# Fitting a helix to a mixed surface on 5-formyltetrahydrofolate cyclo-ligase

This site asks a binder to do two kinds of chemistry at once. One end offers serine hydroxyls amid charges of both signs. The other presents loops with aromatic, proline and leucine side chains, and glutamates lie close by. A binder has to cover the greasy parts without leaving polar groups buried and unpaired.

The target enzyme, from Atopobiaceae: MDTAALEKQRLREERLAAREALSEQERSVLDERITQKLLVTSEYSEATTVLTYVSVSSEVSTRMIIERALCDGKTVAVPRCLPGHRLEFVAITSLDQLVAAPFNLLEPPKDLSALAEVQMSNAICIVPALLVDTKGYRLGYGAGFYDRFLSTYSGKKICLAYQQNLSKTTLPHTEFDVAVDMVITESDVLACA

The starting 63-residue minibinder: SDRFAGLTRSQIYYLLRQLRAGAFDALDEMDENPGDGEKVAEYRARYEELMEMAEELRELLAQ

Computed backbone of the complex, before any changes:
Amino acid sequence: MDTAALEKQRLREERLAAREALSEQERSVLDERITQKLLVTSEYSEATTVLTYVSVSSEVSTRMIIERALCDGKTVAVPRCLPGHRLEFVAITSLDQLVAAPFNLLEPPKDLSALAEVQMSNAICIVPALLVDTKGYRLGYGAGFYDRFLSTYSGKKICLAYQQNLSKTTLPHTEFDVAVDMVITESDVLACA
Amino acid sequence: SDRFAGLTRSQIYYLLRQLRAGAFDALDEMDENPGDGEKVAEYRARYEELMEMAEELRELLAQ
Repeated sequence: MDTAALEKQRLREERLAAREALSEQERSVLDERITQKLLVTSEYSEATTVLTYVSVSSEVSTRMIIERALCDGKTVAVPRCLPGHRLEFVAITSLDQLVAAPFNLLEPPKDLSALAEVQMSNAICIVPALLVDTKGYRLGYGAGFYDRFLSTYSGKKICLAYQQNLSKTTLPHTEFDVAVDMVITESDVLACA
Repeated sequence: SDRFAGLTRSQIYYLLRQLRAGAFDALDEMDENPGDGEKVAEYRARYEELMEMAEELRELLAQ
């Protein structure tokens, strides 16, 4: 096994445990701060489409962001995972449309069509991570779904992270990893170089 | 059985994502080797094993 792959696996396990150490109450406060910071960005205000993960467990919550974007009249689309490590994004009008999937708790119903590329021409994409550095490189869940999607995505890429999951040192990455444009924490809004 | 006993909800979600990646890899291998009956059978069995594990993890989340 590649030495870089072993280090990434160790980091994933460590950072997952660290995130779980936050209580639900602590996370709720941090999530509210992160949401407020996103909602006041020009990127959010100008976007007509929000591509976003649906948060579970200890992830930075996207639920208020989804509700607010729908209320603001934006198109909100959430991911469906496909073979080949591909993502497609499917528009929803309510979180209540989400259904259980074999390997996920919630995905859009399979009878709904994915957005075409032209429908994402004025979008922001909210990207999950276990750890993100100040250059915008992420340590995710290891399957490369977002890196593959982002390699051809032309809109703004925004990672939400708790401050404790913002790495001060450069994360291990290859030419196949795609950096995000912006990181939002409860304390900062960082433009990535 | 209790092969997943003691996992937190975050650990369960993390594992579900890993199982998903493995299951999609198995499907890709079957699609890339349609004339190789032994490989198709091997990867189908792998896929079914991963689905069974995912079902167990989802049942833990429902508790």

The binder's first helix supplies most of the interface, while its second rests against the target loop around P102 and F103. All structures here are predictions, and the designs are ranked by a computational score, not by experiment. Each trial edits the best design so far and is compared with it.

## 1. Y13L and D28T

Binder Y13 lay against target V56, S57 and L105, and binder D28 hydrogen-bonded to the backbone of target G84. The variant gave no confident pose, so its contacts cannot be read. It ranked worse. Losing the ring, the hydrogen bond or both may have unsettled the docking.

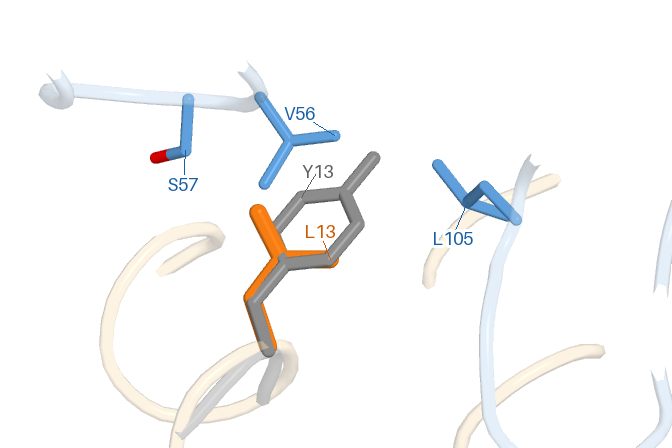
Y13L is shown with the variant laid onto the earlier pose; in all close-ups the old side chain is gray, the new one orange and target residues blue. The close-ups each come from a single predicted structure, whose polar contacts are dashed; the text follows the consensus of the predictions, so the two can differ.

## 2. S10D

Binder S10 touched target L16 and hydrogen-bonded to E20, S57 and S58. Aspartate keeps both target serines as partners and adds a bond to the S58 backbone, though it brings a negative charge near E20. The design ranked better and became the best. The carboxylate's fit to the serine loop probably outweighs the repulsion.

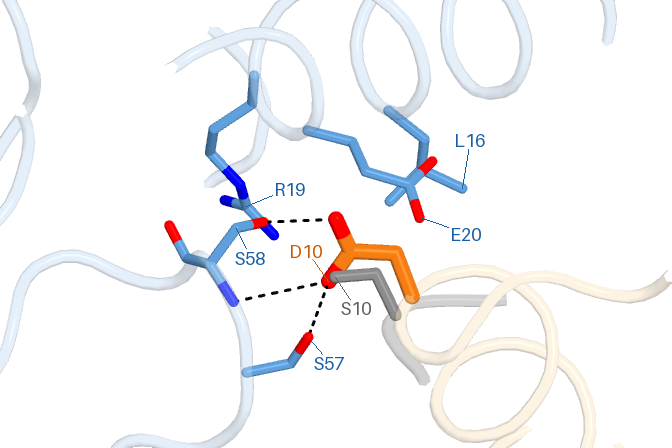
S10D is shown with target L16, R19, E20, S57 and S58.

## 3. R17W and L27T

Binder R17 formed a salt bridge with target E59 and lay along L105 and Y141, while binder L27 only grazed target P83. Tryptophan packs on target C81, L105, Y141 and F145, and threonine makes no lasting contact. The variant ranked worse. Extra packing may not repay the lost charge pair, although threonine, a poor helix former, could also contribute.

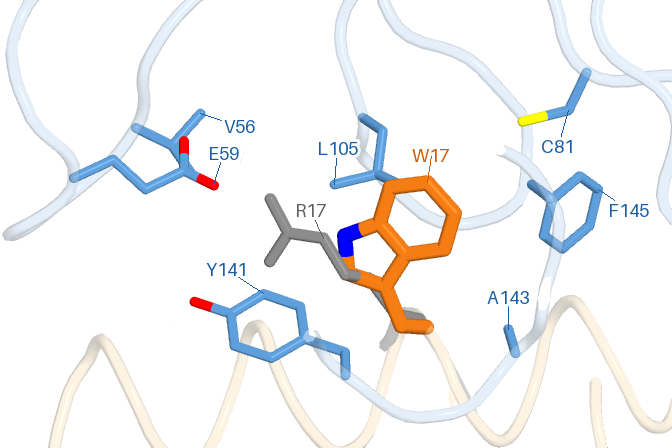
R17W is shown with target V56, E59, C81, L105, Y141, A143 and F145.

## 4. R20K

Binder R20 packed against target C81 and F103 and paired with E107. Lysine does the same, and binder Q11 gains a backbone hydrogen bond to target E20. Even so, the design ranked worse. The contacts do not explain why.

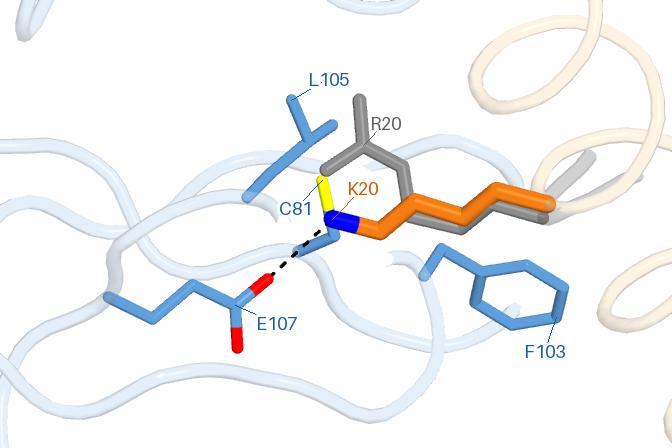
R20K is shown with target C81, F103, L105 and E107.

## 5. F24N and R58A

Binder F24 sat against target C81, L82, P83 and F145, and binder R58 leaned on target N104. Asparagine merely brushes the first patch, whereas alanine still reaches N104. The variant ranked worse. A small polar side chain on a nonpolar patch is the likelier cause, though the edits were not separated.

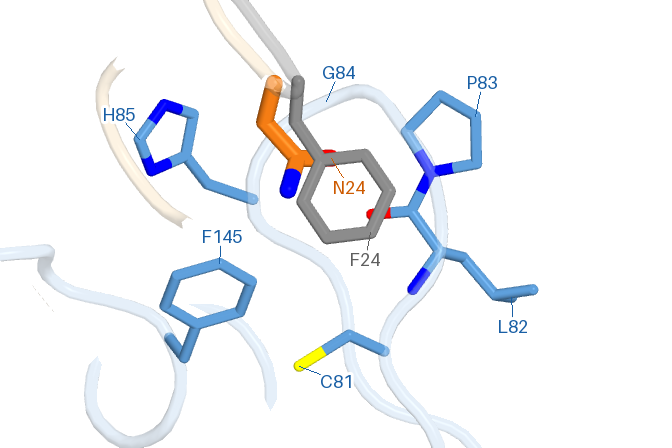
F24N is shown with target C81, L82, P83, G84, H85 and F145.

## 6. A54L

Binder A54, on the second helix, touched target F103. Leucine does too, but its neighbors rearrange: binder L16 and L19 leave F103, binder F24 moves onto it, and binder M51 loses target P102. The design ranked worse. The added bulk probably disturbs the close fit of both helices around this ring.

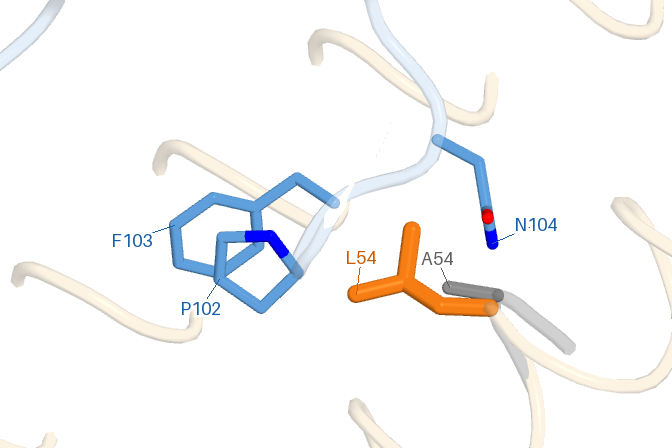
A54L is shown with target P102, F103 and N104.

## 7. D10S and R20K

Binder D10 held the target's serine loop, and binder R20 paired with target E107. Serine bonds to target E20, S57 and S58 but misses the S58 backbone. Lysine keeps target C81 and F103, this time without the salt bridge. The variant ranked worse. Both edits may cost something, since each of these residues had ranked lower in a single comparison.

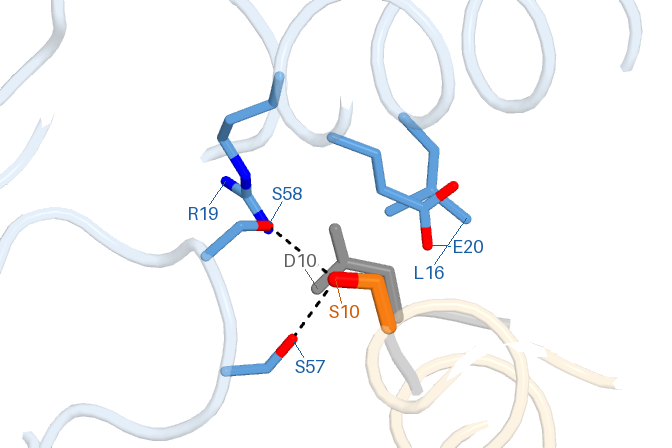
D10S is shown with target L16, R19, E20, S57 and S58.

## 8. Y13I and R58L

Binder Y13 covered target V56, S57 and L105, and binder R58 touched target N104. Isoleucine keeps V56 and L105 but not S57, and leucine barely reaches L105. Binder L16 also comes off target F103. The design ranked worse. A short, branched side chain may cover this surface less well than a ring, but the loss at N104 could matter too.

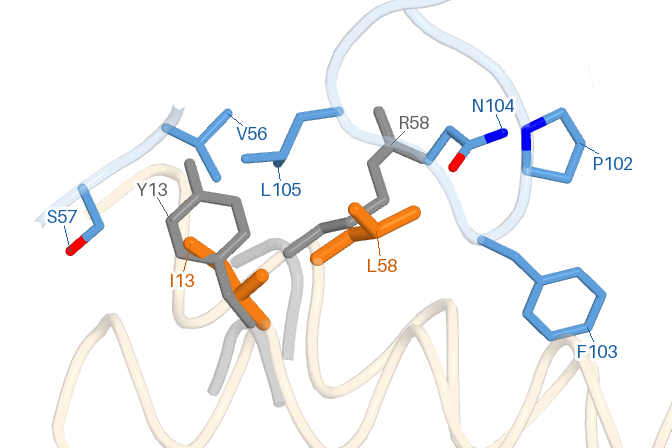
Y13I and R58L are shown with target V56, S57, P102, F103, N104 and L105.

## 9. F24W

Binder F24 nestled among target C81, L82, P83 and F145. Tryptophan retains only P83. The variant ranked far worse, and here a single edit is responsible. The indole appears too large to settle where the phenyl ring did, so a bigger hydrophobe ends up covering less.

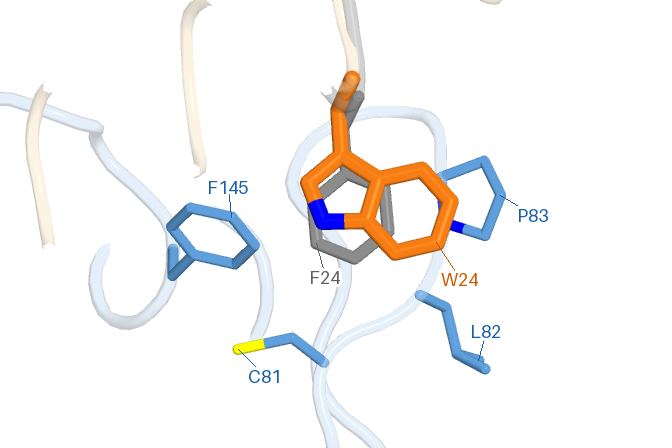
F24W is shown with target C81, L82, P83 and F145.

## 10. D10S and R20Q

Binder D10 reached the backbone of target S58, and binder R20 balanced the charge of target E107. Serine again trades that backbone bond for hydrogen bonding to target E20. Glutamine packs on target C81 and F103 but, being neutral, cannot form the salt bridge. The design ranked worse, plausibly through either polar loss or both.

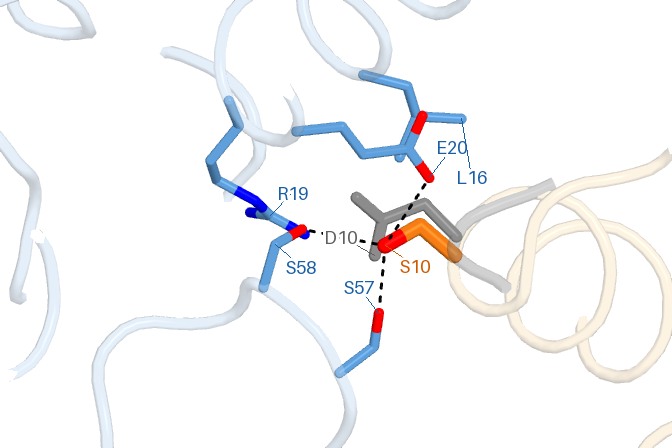
D10S is shown beside target L16, R19, E20, S57 and S58.

## 11. R17N and A21N

Binder R17 spanned target E59, L105 and Y141, while binder A21 skimmed target H85, A143 and F145. Asparagine at 17 keeps only Y141; asparagine at 21 bonds to the Y141 backbone and touches A143. The variant ranked worse. As with tryptophan at 17, the new contacts may not make up for leaving target E59 without its partner.

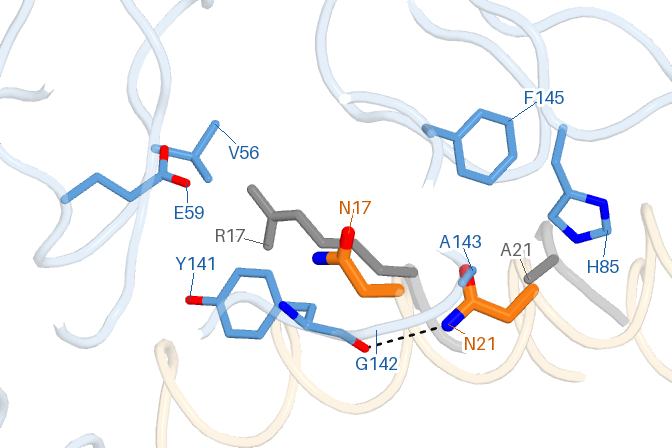
A21N and R17N are shown with target V56, E59, H85, Y141, G142, A143 and F145.

## 12. D10Y and F24L

Binder D10 was bonded to target S57 and S58, and binder F24 packed on target C81, L82, P83 and F145. Leucine preserves that packing. Tyrosine leaves the serines for target Q9, R12, E13, L130 and Y141, and the pose shifts, taking binder T8 off target E20. The design ranked far worse. Tyrosine is the stronger suspect, since its ring probably cannot fit where aspartate sat.

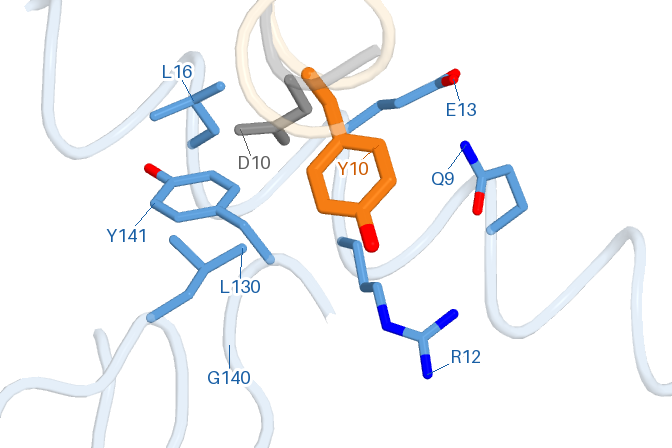
D10Y is shown with target Q9, R12, E13, L16, L130, G140 and Y141, the old binder laid onto the new pose.

## 13. D28Q and M53Q

Binder D28 hydrogen-bonded to the backbone of target G84, while binder M53 had no stable contact. Glutamine at 28 rests on target P83 instead, and 53 remains off the interface. At the helix's other end, binder T8 moves from target E20 to target L16 and A17, and binder D10 escapes E20 to pair with target R15. The design ranked better and became the best. Exchanging a repulsion for a salt bridge may be the reason, but this distant effect cannot be assigned to either edit.

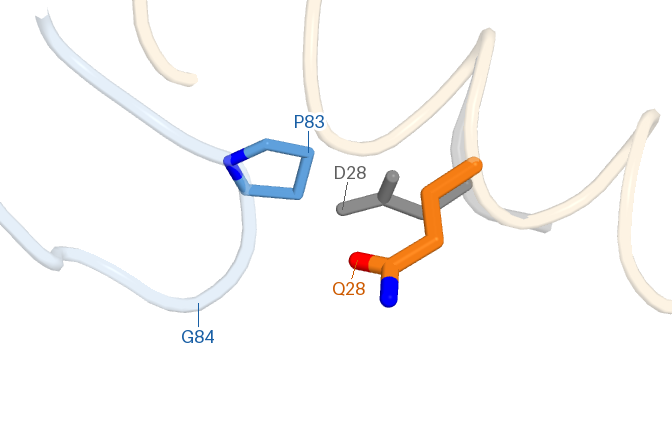
D28Q is shown with target P83 and G84, the old binder laid onto the new pose.

## 14. R20K and F24L

Binder R20 now lay on target C81, F103 and L105 and paired with E107; binder F24 touched target C81, L82 and P83. The replacements keep all of this. Lysine also packs against E107, and binder D25 gains a bond to the target G84 backbone. The design ranked better and took the lead. Slimmer side chains may let the helix seat more closely. Since R20K alone had ranked worse, the gain could come from leucine, the combination or the changed background.

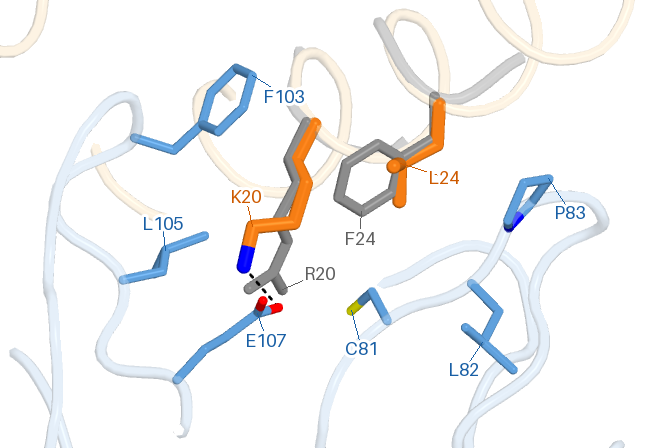
R20K and F24L are shown with target C81, L82, P83, F103, L105 and E107.

## 15. Y13L and R17E

Binder Y13 packed on target V56, S57 and L105 and bonded to N104, while binder R17 paired with target E59. Leucine touches target V56, S57 and Y141, and glutamate lies against target Y141, A143 and F145. Binder D10 also loses part of its hold on the serine loop. The variant ranked far worse. Reversing the charge removes a salt bridge and puts an acid in largely nonpolar surroundings, which probably compounds the loss of tyrosine.

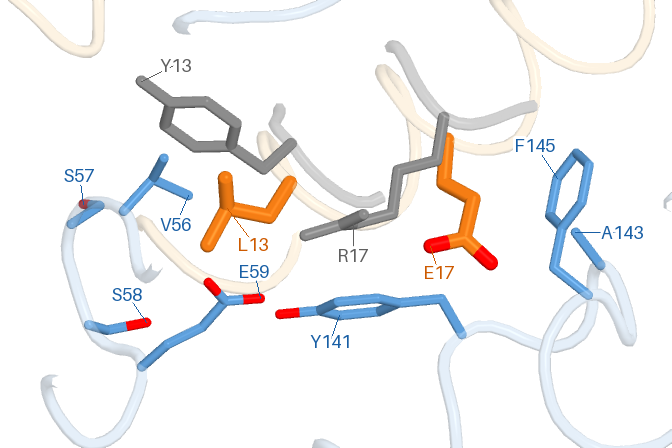
Y13L and R17E are shown with target V56, S57, S58, E59, Y141, A143 and F145.

## 16. D10L and K20Y

Binder D10 paired with target R15 and bonded to S57 and S58; binder K20 paired with target E107. Leucine packs on target L16, S57 and E59, with only a backbone hydrogen bond to S57. Tyrosine preserves lysine's packing and hydrogen-bonds to E107. The design ranked far worse. Packing seems a poor substitute for the lost salt bridges and aspartate's hydrogen bonds.

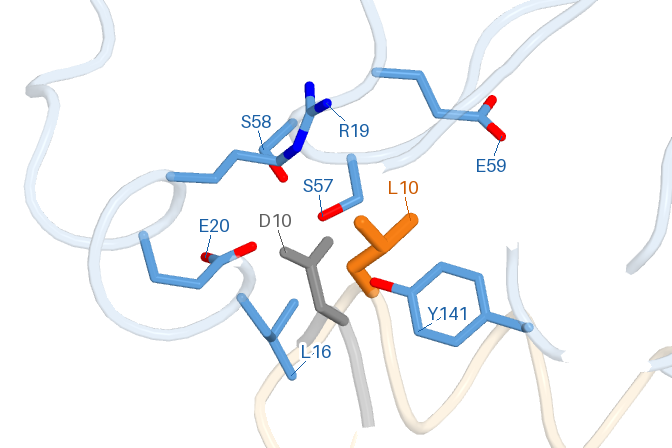
D10L is shown with target L16, R19, E20, S57, S58, E59 and Y141.

## 17. R9P

Binder R9 barely met target S57, and proline does likewise. The variant ranked about the same, leaving the best unchanged. Proline is often tolerated in a helix's first turn, where its missing amide hydrogen costs little, and the arginine had little contact to lose.

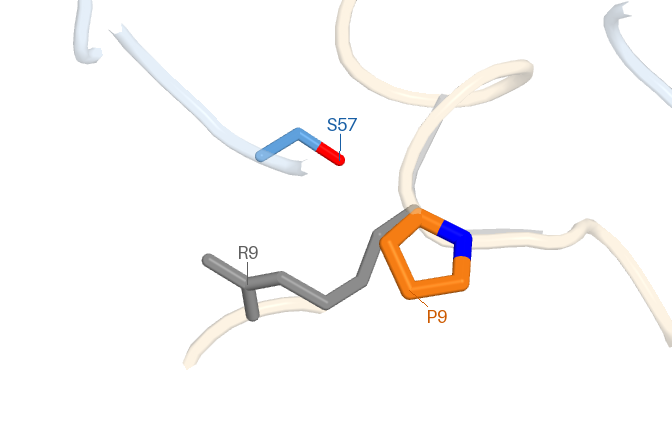
R9P is shown with target S57.

## What this target wants

The best design came from trial 14 and carries S10D, R20K, F24L, D28Q and M53Q. It ranked far better than the start, and its predicted interface is confident.

Its sequence: SDRFAGLTRDQIYYLLRQLKAGALDALQEMDENPGDGEKVAEYRARYEELMEQAEELRELLAQ

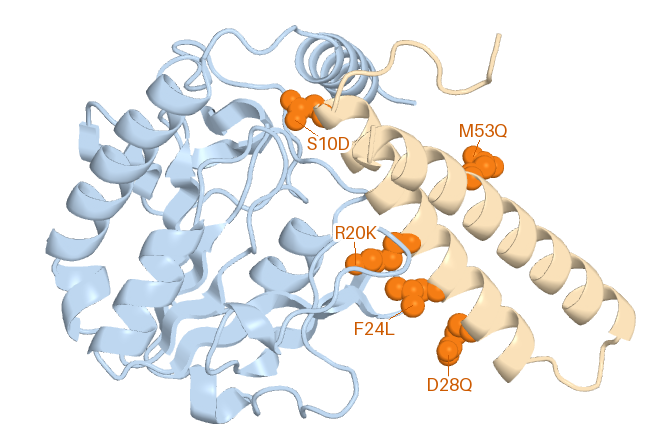
The final complex is shown with the target pale blue, the binder pale orange and side chains that differ from the start as orange spheres.

The predictions favor a first helix with well-placed charges. Binder position 10 suits aspartate, which accepts hydrogen bonds from target S57 and S58 and can pair with R15. Position 17 suits arginine, long enough to lie along target L105 and Y141 and still reach E59, although it was only ever replaced alongside another edit. Position 20 suits a long cation facing target E107, with the choice between lysine and arginine unsettled outside the combinations tried.

Between the charges, fit seems to count for more than bulk. Binder Y13 covers target V56, S57 and L105, and every variant lacking it ranked lower. Position 24 takes leucine or phenylalanine against target C81, L82 and P83. Binder L16, L19, M51 and a small A54 enclose target F103. Binder Y14 and Q18 engage target Y141, but neither was varied.

The changes to avoid are large or greasy residues at binder position 10, loss of positive charge at 17 or 20, tryptophan or a small polar residue at 24, and extra bulk at 54.